# Designing a minibinder against a Halomonadaceae DUF192 domain-containing protein

Target sequence: MTLTRRRLLYAALTLPAAALMPTSWLWAQTPQANDRRTAVIHTAQGPHRLSVEVAKTPAQRAQGLMGRRQLGAEHGMLFVYTRLQRARSAFWMYRTLIPLDIAFIDGDGRIVSLQTMPPCASDDSAQCPTYSPGSAYHAALEVNAGYFAERGISEGDCVSAPMLSGKCPTE

Starting minibinder: QKLRKYKVKALVDDDDDDDDDELREFTAYLADKDKDYEPLLMKFFDDDGKPLVAFFNKKTGEFKFGYLDKKKGEAIVR

The predicted pose of the binder on its target:
Amino acid sequence: MTLTRRRLLYAALTLPAAALMPTSWLWAQTPQANDRRTAVIHTAQGPHRLSVEVAKTPAQRAQGLMGRRQLGAEHGMLFVYTRLQRARSAFWMYRTLIPLDIAFIDGDGRIVSLQTMPPCASDDSAQCPTYSPGSAYHAALEVNAGYFAERGISEGDCVSAPMLSGKCPTE
Amino acid sequence: QKLRKYKVKALVDDDDDDDDDELREFTAYLADKDKDYEPLLMKFFDDDGKPLVAFFNKKTGEFKFGYLDKKKGEAIVR
Repeated sequence: MTLTRRRLLYAALTLPAAALMPTSWLWAQTPQANDRRTAVIHTAQGPHRLSVEVAKTPAQRAQGLMGRRQLGAEHGMLFVYTRLQRARSAFWMYRTLIPLDIAFIDGDGRIVSLQTMPPCASDDSAQCPTYSPGSAYHAALEVNAGYFAERGISEGDCVSAPMLSGKCPTE
Repeated sequence: QKLRKYKVKALVDDDDDDDDDELREFTAYLADKDKDYEPLLMKFFDDDGKPLVAFFNKKTGEFKFGYLDKKKGEAIVR
């Protein structure tokens, strides 16, 4: 039983509470973008499946992939909105350390714009360029740079995921 | 009152056109404990599509948001 107190003291020196971590620390380390779902990109050459984190709140979307040093080859982040976003509503790479591709997706699930975004590690957000699709959109998908070109994914291809309202033809 | 005033700049949309955003100065009211939050020069939107001014703490990586009252030139950071 005294070893349990030493483990509690060890946890109190590094972490409080014996078997339970403070919930505030868990939330700070795995914030609002920890929901994971399968997204599928439908092309004439067949489907491409991604494991996506879903960003659905203003805070989750603002955080995005900031500070990530790597992203799995078939992983991404799906940004979802409850309302149609204007064509000039832009994305940015402030504090984003890896190069990304972005697909802007309309309310029917169709890719309306594809862009490649270099990293921007600047401490001054004004030095980071912004990226907008020039068309209205309902969602955006971020993946590693080169992902779309390597797979022949283009504008007009359809994206399906549980939180997207568009219906993609499977054939 | 525990709020402090800061003069800050943010990008704001002045009209319904797709023209350039304008950088504008306004007064932000922050609690003294939130003094490390700085405004970002990027537009954000709430779930209803209303523009937000975003504030970012570089030490913690946390965001706070405020609505800009264009008539008063003020925002309360929450």

All structures and binding effects described here were predicted by computation, not measured.

## Round 1: Leu11Trp + Lys43Pro

Binder Leu11, on strand 1, made no lasting target contact, and the loop residue Lys43 only grazed the target's Arg88. Predicted binding was essentially unchanged, so the starting design remained the baseline. Neither new residue engaged the target, and added contacts elsewhere brought no net benefit.

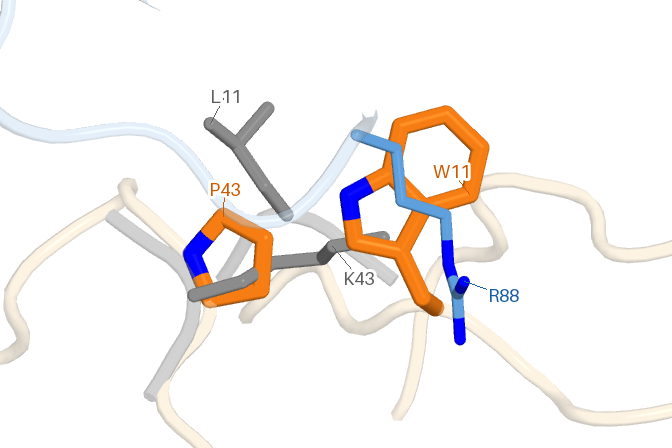
Lys43Pro and Leu11Trp with target Arg88, with old side chains in gray, new ones in orange and target residues in blue. Each close-up shows one of several predicted models, with close polar atoms joined by dashes; the text counts only contacts that most of the models share.

## Round 2: Asp15Ala + Asp47Glu + Phe63Ser

In the binder's loops, Asp15 was free of the target, while Asp47 formed a salt bridge with target Arg61 and hydrogen-bonded to Thr82. Phe63, on strand 4, lay against the target's Ala62, Gln63 and Met66. The modelled interaction got far weaker. The variant could not be placed reliably; losing the ring from a largely nonpolar patch is a plausible cause, though the longer acid may have contributed.

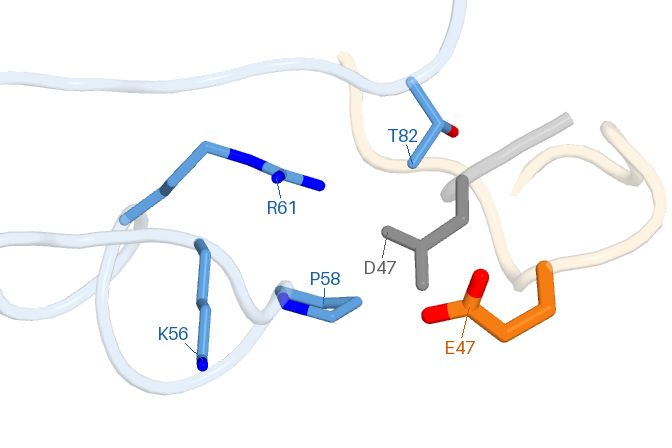
Asp47Glu with target Lys56, Pro58, Arg61 and Thr82.

## Round 3: Asp18Ser + Leu52Ala + Phe65Met

The binder's Asp18 brushed target Arg88. Its loop residue Leu52 and strand 4 residue Phe65 both rested on target Pro58, with Phe65 also reaching Ala59. Together the substitutions were predicted to diminish binding. Ser18 still brushed Arg88, but Ala52 lost Pro58 and Met65 lost Ala59, suggesting that this end of the target helix needed fuller hydrophobic cover.

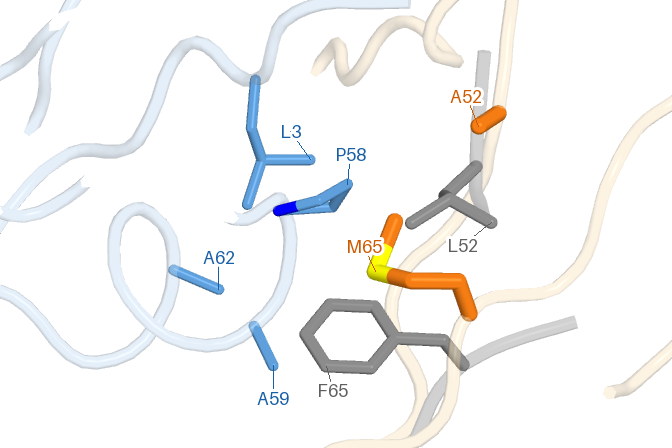
Phe65Met and Leu52Ala with target Leu3, Pro58, Ala59 and Ala62.

## Round 4: Leu52Tyr + Lys58Leu + Gly61Tyr

Binder Leu52 touched target Pro58, the loop residue Lys58 hydrogen-bonded to the backbone of target Asp123, and Gly61, on strand 4, skimmed target Gln63. Predicted binding fell sharply. No dependable arrangement emerged, so crowding by the tyrosines and loss of the lysine's hydrogen bond remained only possible explanations.

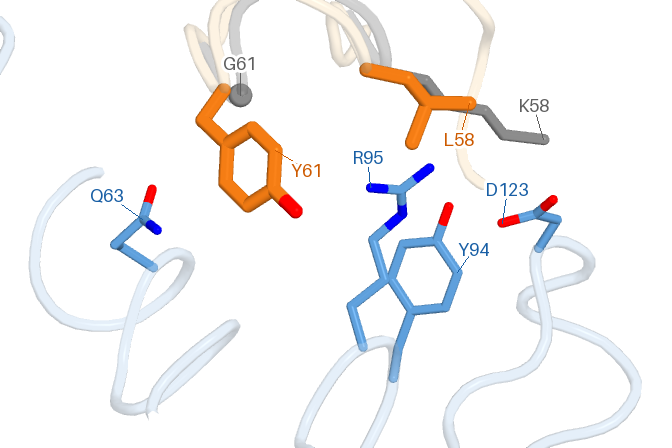
Gly61Tyr and Lys58Leu, laid onto the earlier design's pose, with target Gln63, Tyr94, Arg95 and Asp123.

## Round 5: Leu30Ile + Lys43Pro + Lys50Asp

Neither binder Leu30, on strand 2, nor the loop residue Lys50 held onto the target, and Lys43 only grazed target Arg88. This combination was predicted to boost binding and became the baseline.

None of the new residues made a persistent contact, but binder Asp21 gained a salt bridge to target Arg86 and contact with Arg88. Removing lysines and adding an acid may have suited this arginine-rich surface. Lys43Pro had also appeared in the neutral round 1, so it could not simply take the credit.

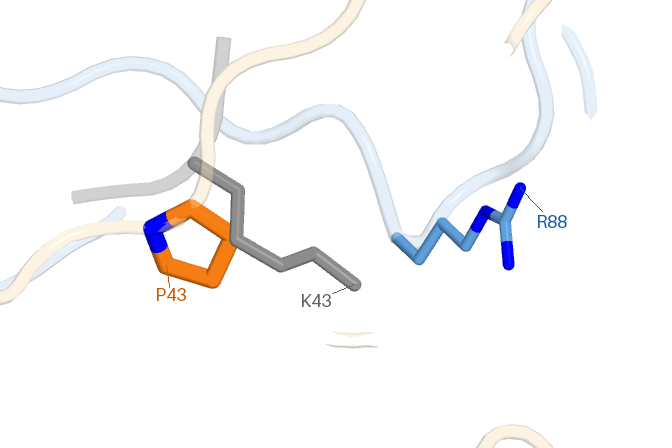
Lys43Pro with target Arg88.

## Round 6: Lys58Gln + Phe63Ala + Phe65Gln

Binder Lys58 now formed a salt bridge with target Asp123 and lay along Arg95, while Phe63 and Phe65 covered the target helix and adjoining Met66. The modelled interaction weakened greatly, and the binder shifted. Gln58 hydrogen-bonded to Arg95, Ala63 retained only Gln63, and Gln65 only Pro58. Small or polar replacements probably could not reproduce the broad nonpolar surface of the rings.

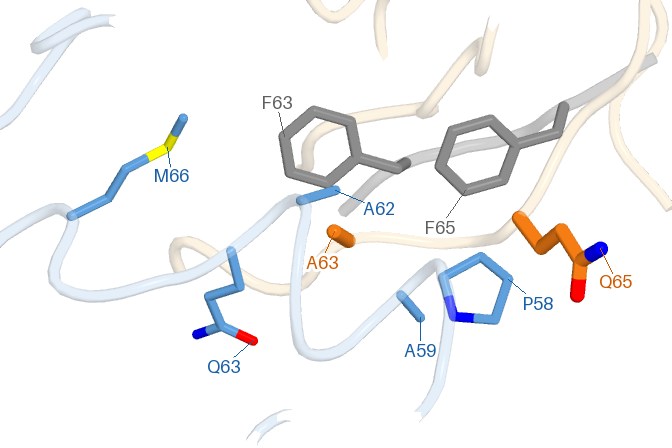
Phe63Ala and Phe65Gln with target Pro58, Ala59, Ala62, Gln63 and Met66.

## Round 7: Leu40Met + Phe63Leu

The binder's loop residue Leu40 leaned on target Trp92, and Phe63 on Ala62, Gln63 and Met66. These conservative substitutions were predicted to diminish binding severely. No trustworthy complex was obtained. Shape may have mattered as well as hydrophobicity, although either substitution could have been responsible.

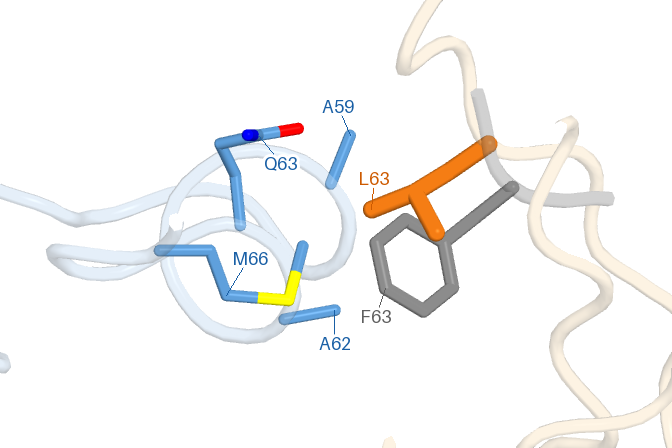
Phe63Leu with target Ala59, Ala62, Gln63 and Met66.

## Round 8: Asp47Asn + Lys58Glu

Binder Asp47 paired with target Arg61 and hydrogen-bonded to Thr82 and Gln85, while Lys58 paired with target Asp123. The modelled interaction got weaker.

Asn47 kept a rich hydrogen-bond network, including Arg61 and Thr82. Glu58 left Asp123 for a salt bridge with Arg95 and contacts with target Trp25 and Trp27. Meanwhile binder Phe56 lost Tyr94 and Arg95, and Phe63 lost Met66. The charge reversal may have disturbed this neighbouring packing.

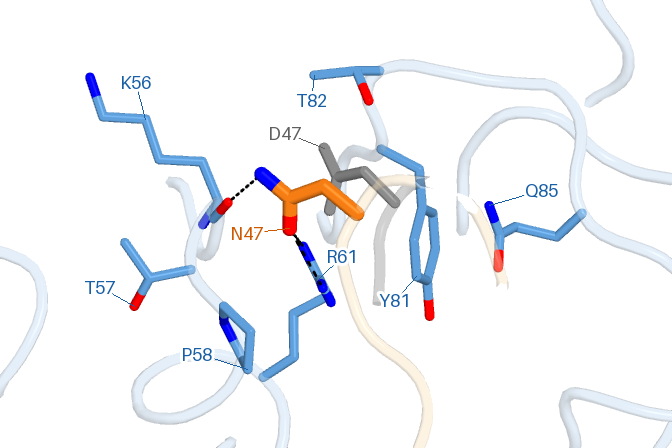
Asp47Asn with target Lys56, Thr57, Pro58, Arg61, Tyr81, Thr82 and Gln85.

## Round 9: Asp21Glu + Asp47Lys

Binder Asp21, on strand 2, formed salt bridges with target Arg86 and Arg88, and Asp47 with Arg61. Binding was predicted to diminish. In a shifted pose, Glu21 kept only Arg88, and Lys47 held Thr82 but lost Arg61. Binder Asp48 also lost its salt bridge to Arg83. A positive side chain was probably a poor partner for Arg61.

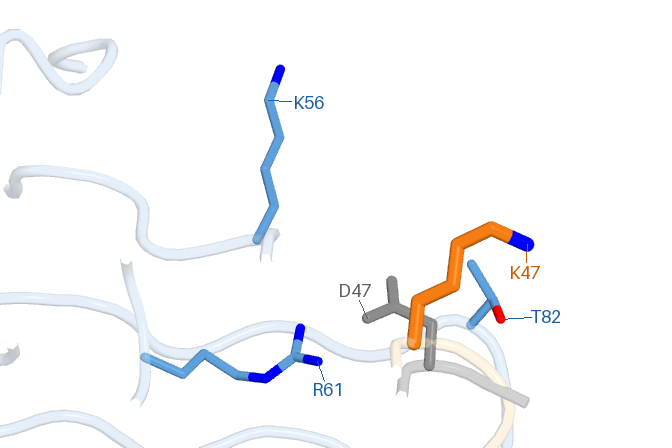
Asp47Lys with target Lys56, Arg61 and Thr82, the old binder laid onto the new pose.

## Round 10: Phe44Leu + Asp46Glu + Phe63Leu

In the binder's long interface loop, Phe44 spanned target Ala62 and Trp92, while Asp46 lightly touched Arg61 and Gln85. Phe63 covered Ala62, Gln63 and Met66. The result was a far weaker modelled interaction. The binder moved: Leu44 lost its contacts, Leu63 kept only Met66, and Glu46 hydrogen-bonded to Ser89. The leucines seemed too small to span the surfaces the rings had covered.

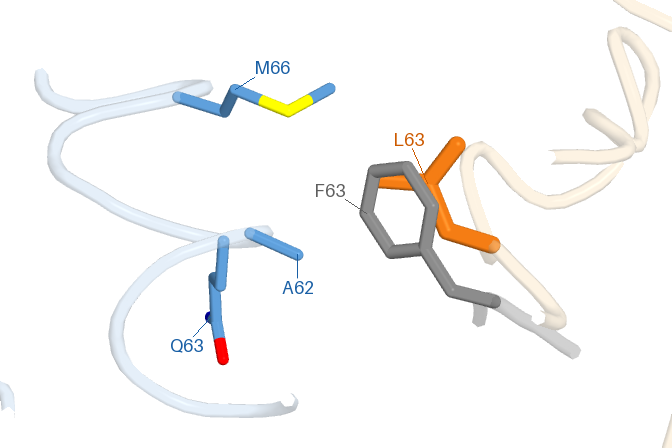
Phe63Leu with target Ala62, Gln63 and Met66.

## Round 11: Asp19Asn + Met42Gly + Asp47Asn

Binder Asp19, on strand 2, had no regular partner. The loop residue Met42 contacted target Ala90, Phe91, Trp92 and Thr130, and Asp47 bound Arg61 and Thr82. The modelled interaction got stronger, and all three substitutions entered the baseline.

Asn19 stayed free and Gly42 hardly met Trp92, but binder Pro43 now settled against Ala90 and Trp92, and the Phe45 backbone hydrogen-bonded to Arg61. Asn47 preserved hydrogen bonds to Arg61 and Thr82. Glycine may have let the loop reseat. Asn47 had also been in the weaker round 8 variant, so it appeared tolerated rather than decisive.

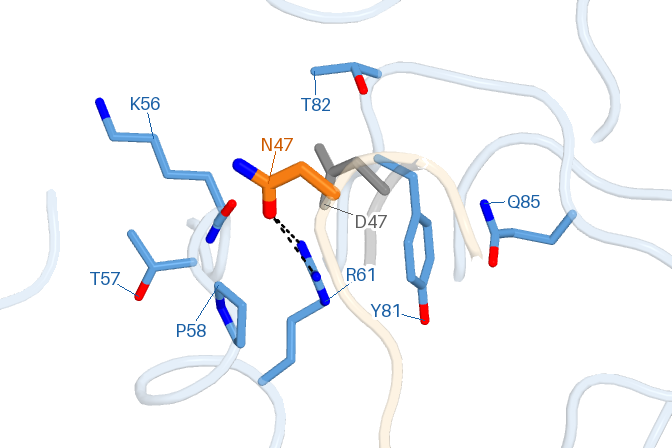
Asp47Asn with target Lys56, Thr57, Pro58, Arg61, Tyr81, Thr82 and Gln85.

## Round 12: Gly42Phe + Asp46Phe + Asp48Gly

Within that binder loop, Gly42 skimmed target Trp92, the Asp46 backbone hydrogen-bonded to Arg61, and Asp48 engaged Thr82 and Arg83. Predicted binding dropped steeply. The pose changed, with Phe42 finding no partner, Gly48 making only glancing contacts and Phe46 meeting Trp92. Binder Phe44 lost both Ala62 and Trp92, suggesting that the added rings displaced existing packing.

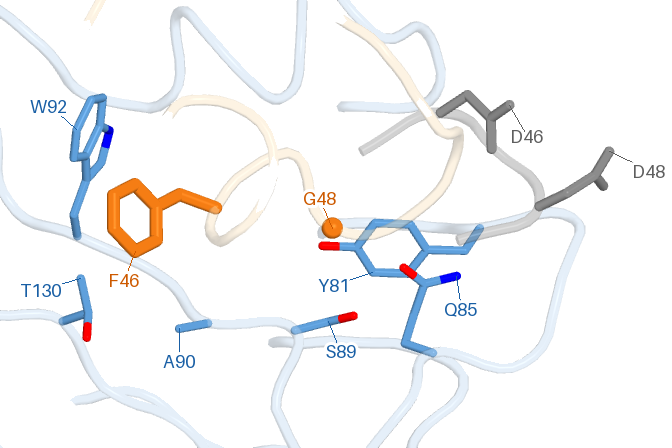
Asp48Gly and Asp46Phe with target Tyr81, Gln85, Ser89, Ala90, Trp92 and Thr130, the old binder laid onto the new pose.

## Round 13: Phe45Gln + Asp48Gln + Phe56Tyr

Binder Phe45 rested on target Ser89, and Asp48 engaged Thr82 and Arg83. Phe56, on strand 3, lay against target Met66, Tyr94 and Arg95. The modelled interaction became much weaker, and the binder moved. Tyr56 kept the same partners, whereas Gln45 lost Ser89 and Gln48 lost Thr82. That pointed tentatively to the loop substitutions, which removed a ring and an acid near Arg83.

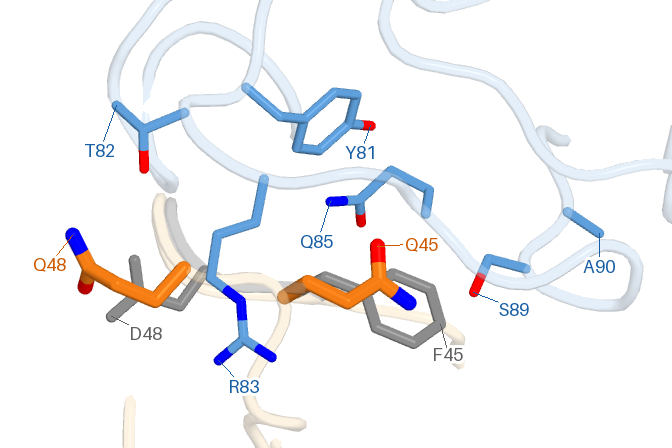
Phe45Gln and Asp48Gln with target Tyr81, Thr82, Arg83, Gln85, Ser89 and Ala90.

## Round 14: Asp13Arg + Gly49Ala + Phe65Met

Binder Asp13, on strand 1, formed a salt bridge with target Arg86. The loop residue Gly49 brushed Gln85, and Phe65 covered Pro58, Ala59 and Ala62. The set was predicted to diminish binding. Met65 kept those partners and Ala49 grazed Arg83, but Arg13 brought positive charge close to Arg86. Repulsion may have contributed to a shift that cost binder Phe45 and Asn47 their hydrogen bonds to Arg61.

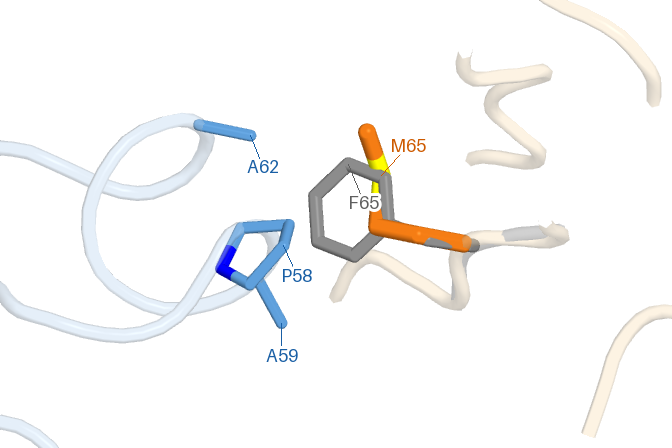
Phe65Met with target Pro58, Ala59 and Ala62, the old binder laid onto the new pose.

## Round 15: Asp13Pro + Glu22Val

Binder Asp13 paired with target Arg86, while Glu22, on strand 2, had no lasting partner. The pair was predicted to boost binding and was carried forward. Pro13 lay against Arg86, which still formed a salt bridge with binder Asp21, and Val22 stayed clear of the target. The contacts did not explain the gain, though a stiffer chain or valine's preference for strands might have helped.

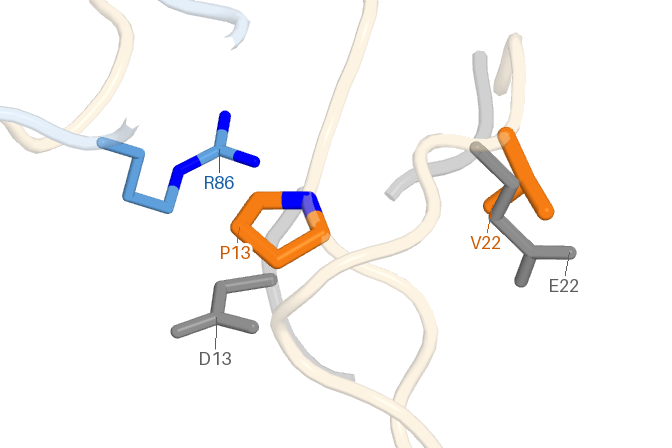
Asp13Pro and Glu22Val with target Arg86.

## The resulting design

The best design combined the substitutions from rounds 5, 11 and 15. It was predicted to bind far more strongly than the starting design, with a confidently modelled interface.

Final sequence: QKLRKYKVKALVPDDDDDNDDVLREFTAYIADKDKDYEPLLGPFFDNDGDPLVAFFNKKTGEFKFGYLDKKKGEAIVR

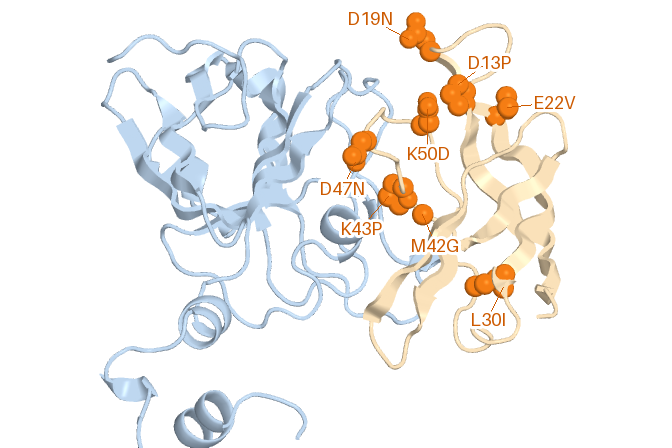
The whole final complex, with the target in pale blue, the binder in pale orange and side chains that differ from the start as orange spheres.

## What this target wants from a binder

The predictions favored keeping the binder's hydrophobic face intact: Phe63, Phe65 and Leu52 over the target's helix and Met66, Phe44 between Ala62 and Trp92, Phe45 on Ser89, and Leu40 and Phe56 around Tyr94. Every variant that replaced Phe63 had far weaker predicted binding, though none changed it alone.

The favored loop had Gly42 beside Pro43, which covered target Ala90, Phe91 and Trp92. Position 47 suited a short hydrogen-bonding side chain, Asn or Asp, for Arg61 and Thr82. Binder Asp21 and Asp48 supplied acids for target Arg86 and Arg83, position 13 accepted proline, and lysine remained preferred at 58.

The predictions argued against positive charge at 13 or 47, smaller or polar replacements for the interface phenylalanines, and added rings at 42, 46, 52 or 61. Because substitutions always came in groups, each of these preferences remained an inference.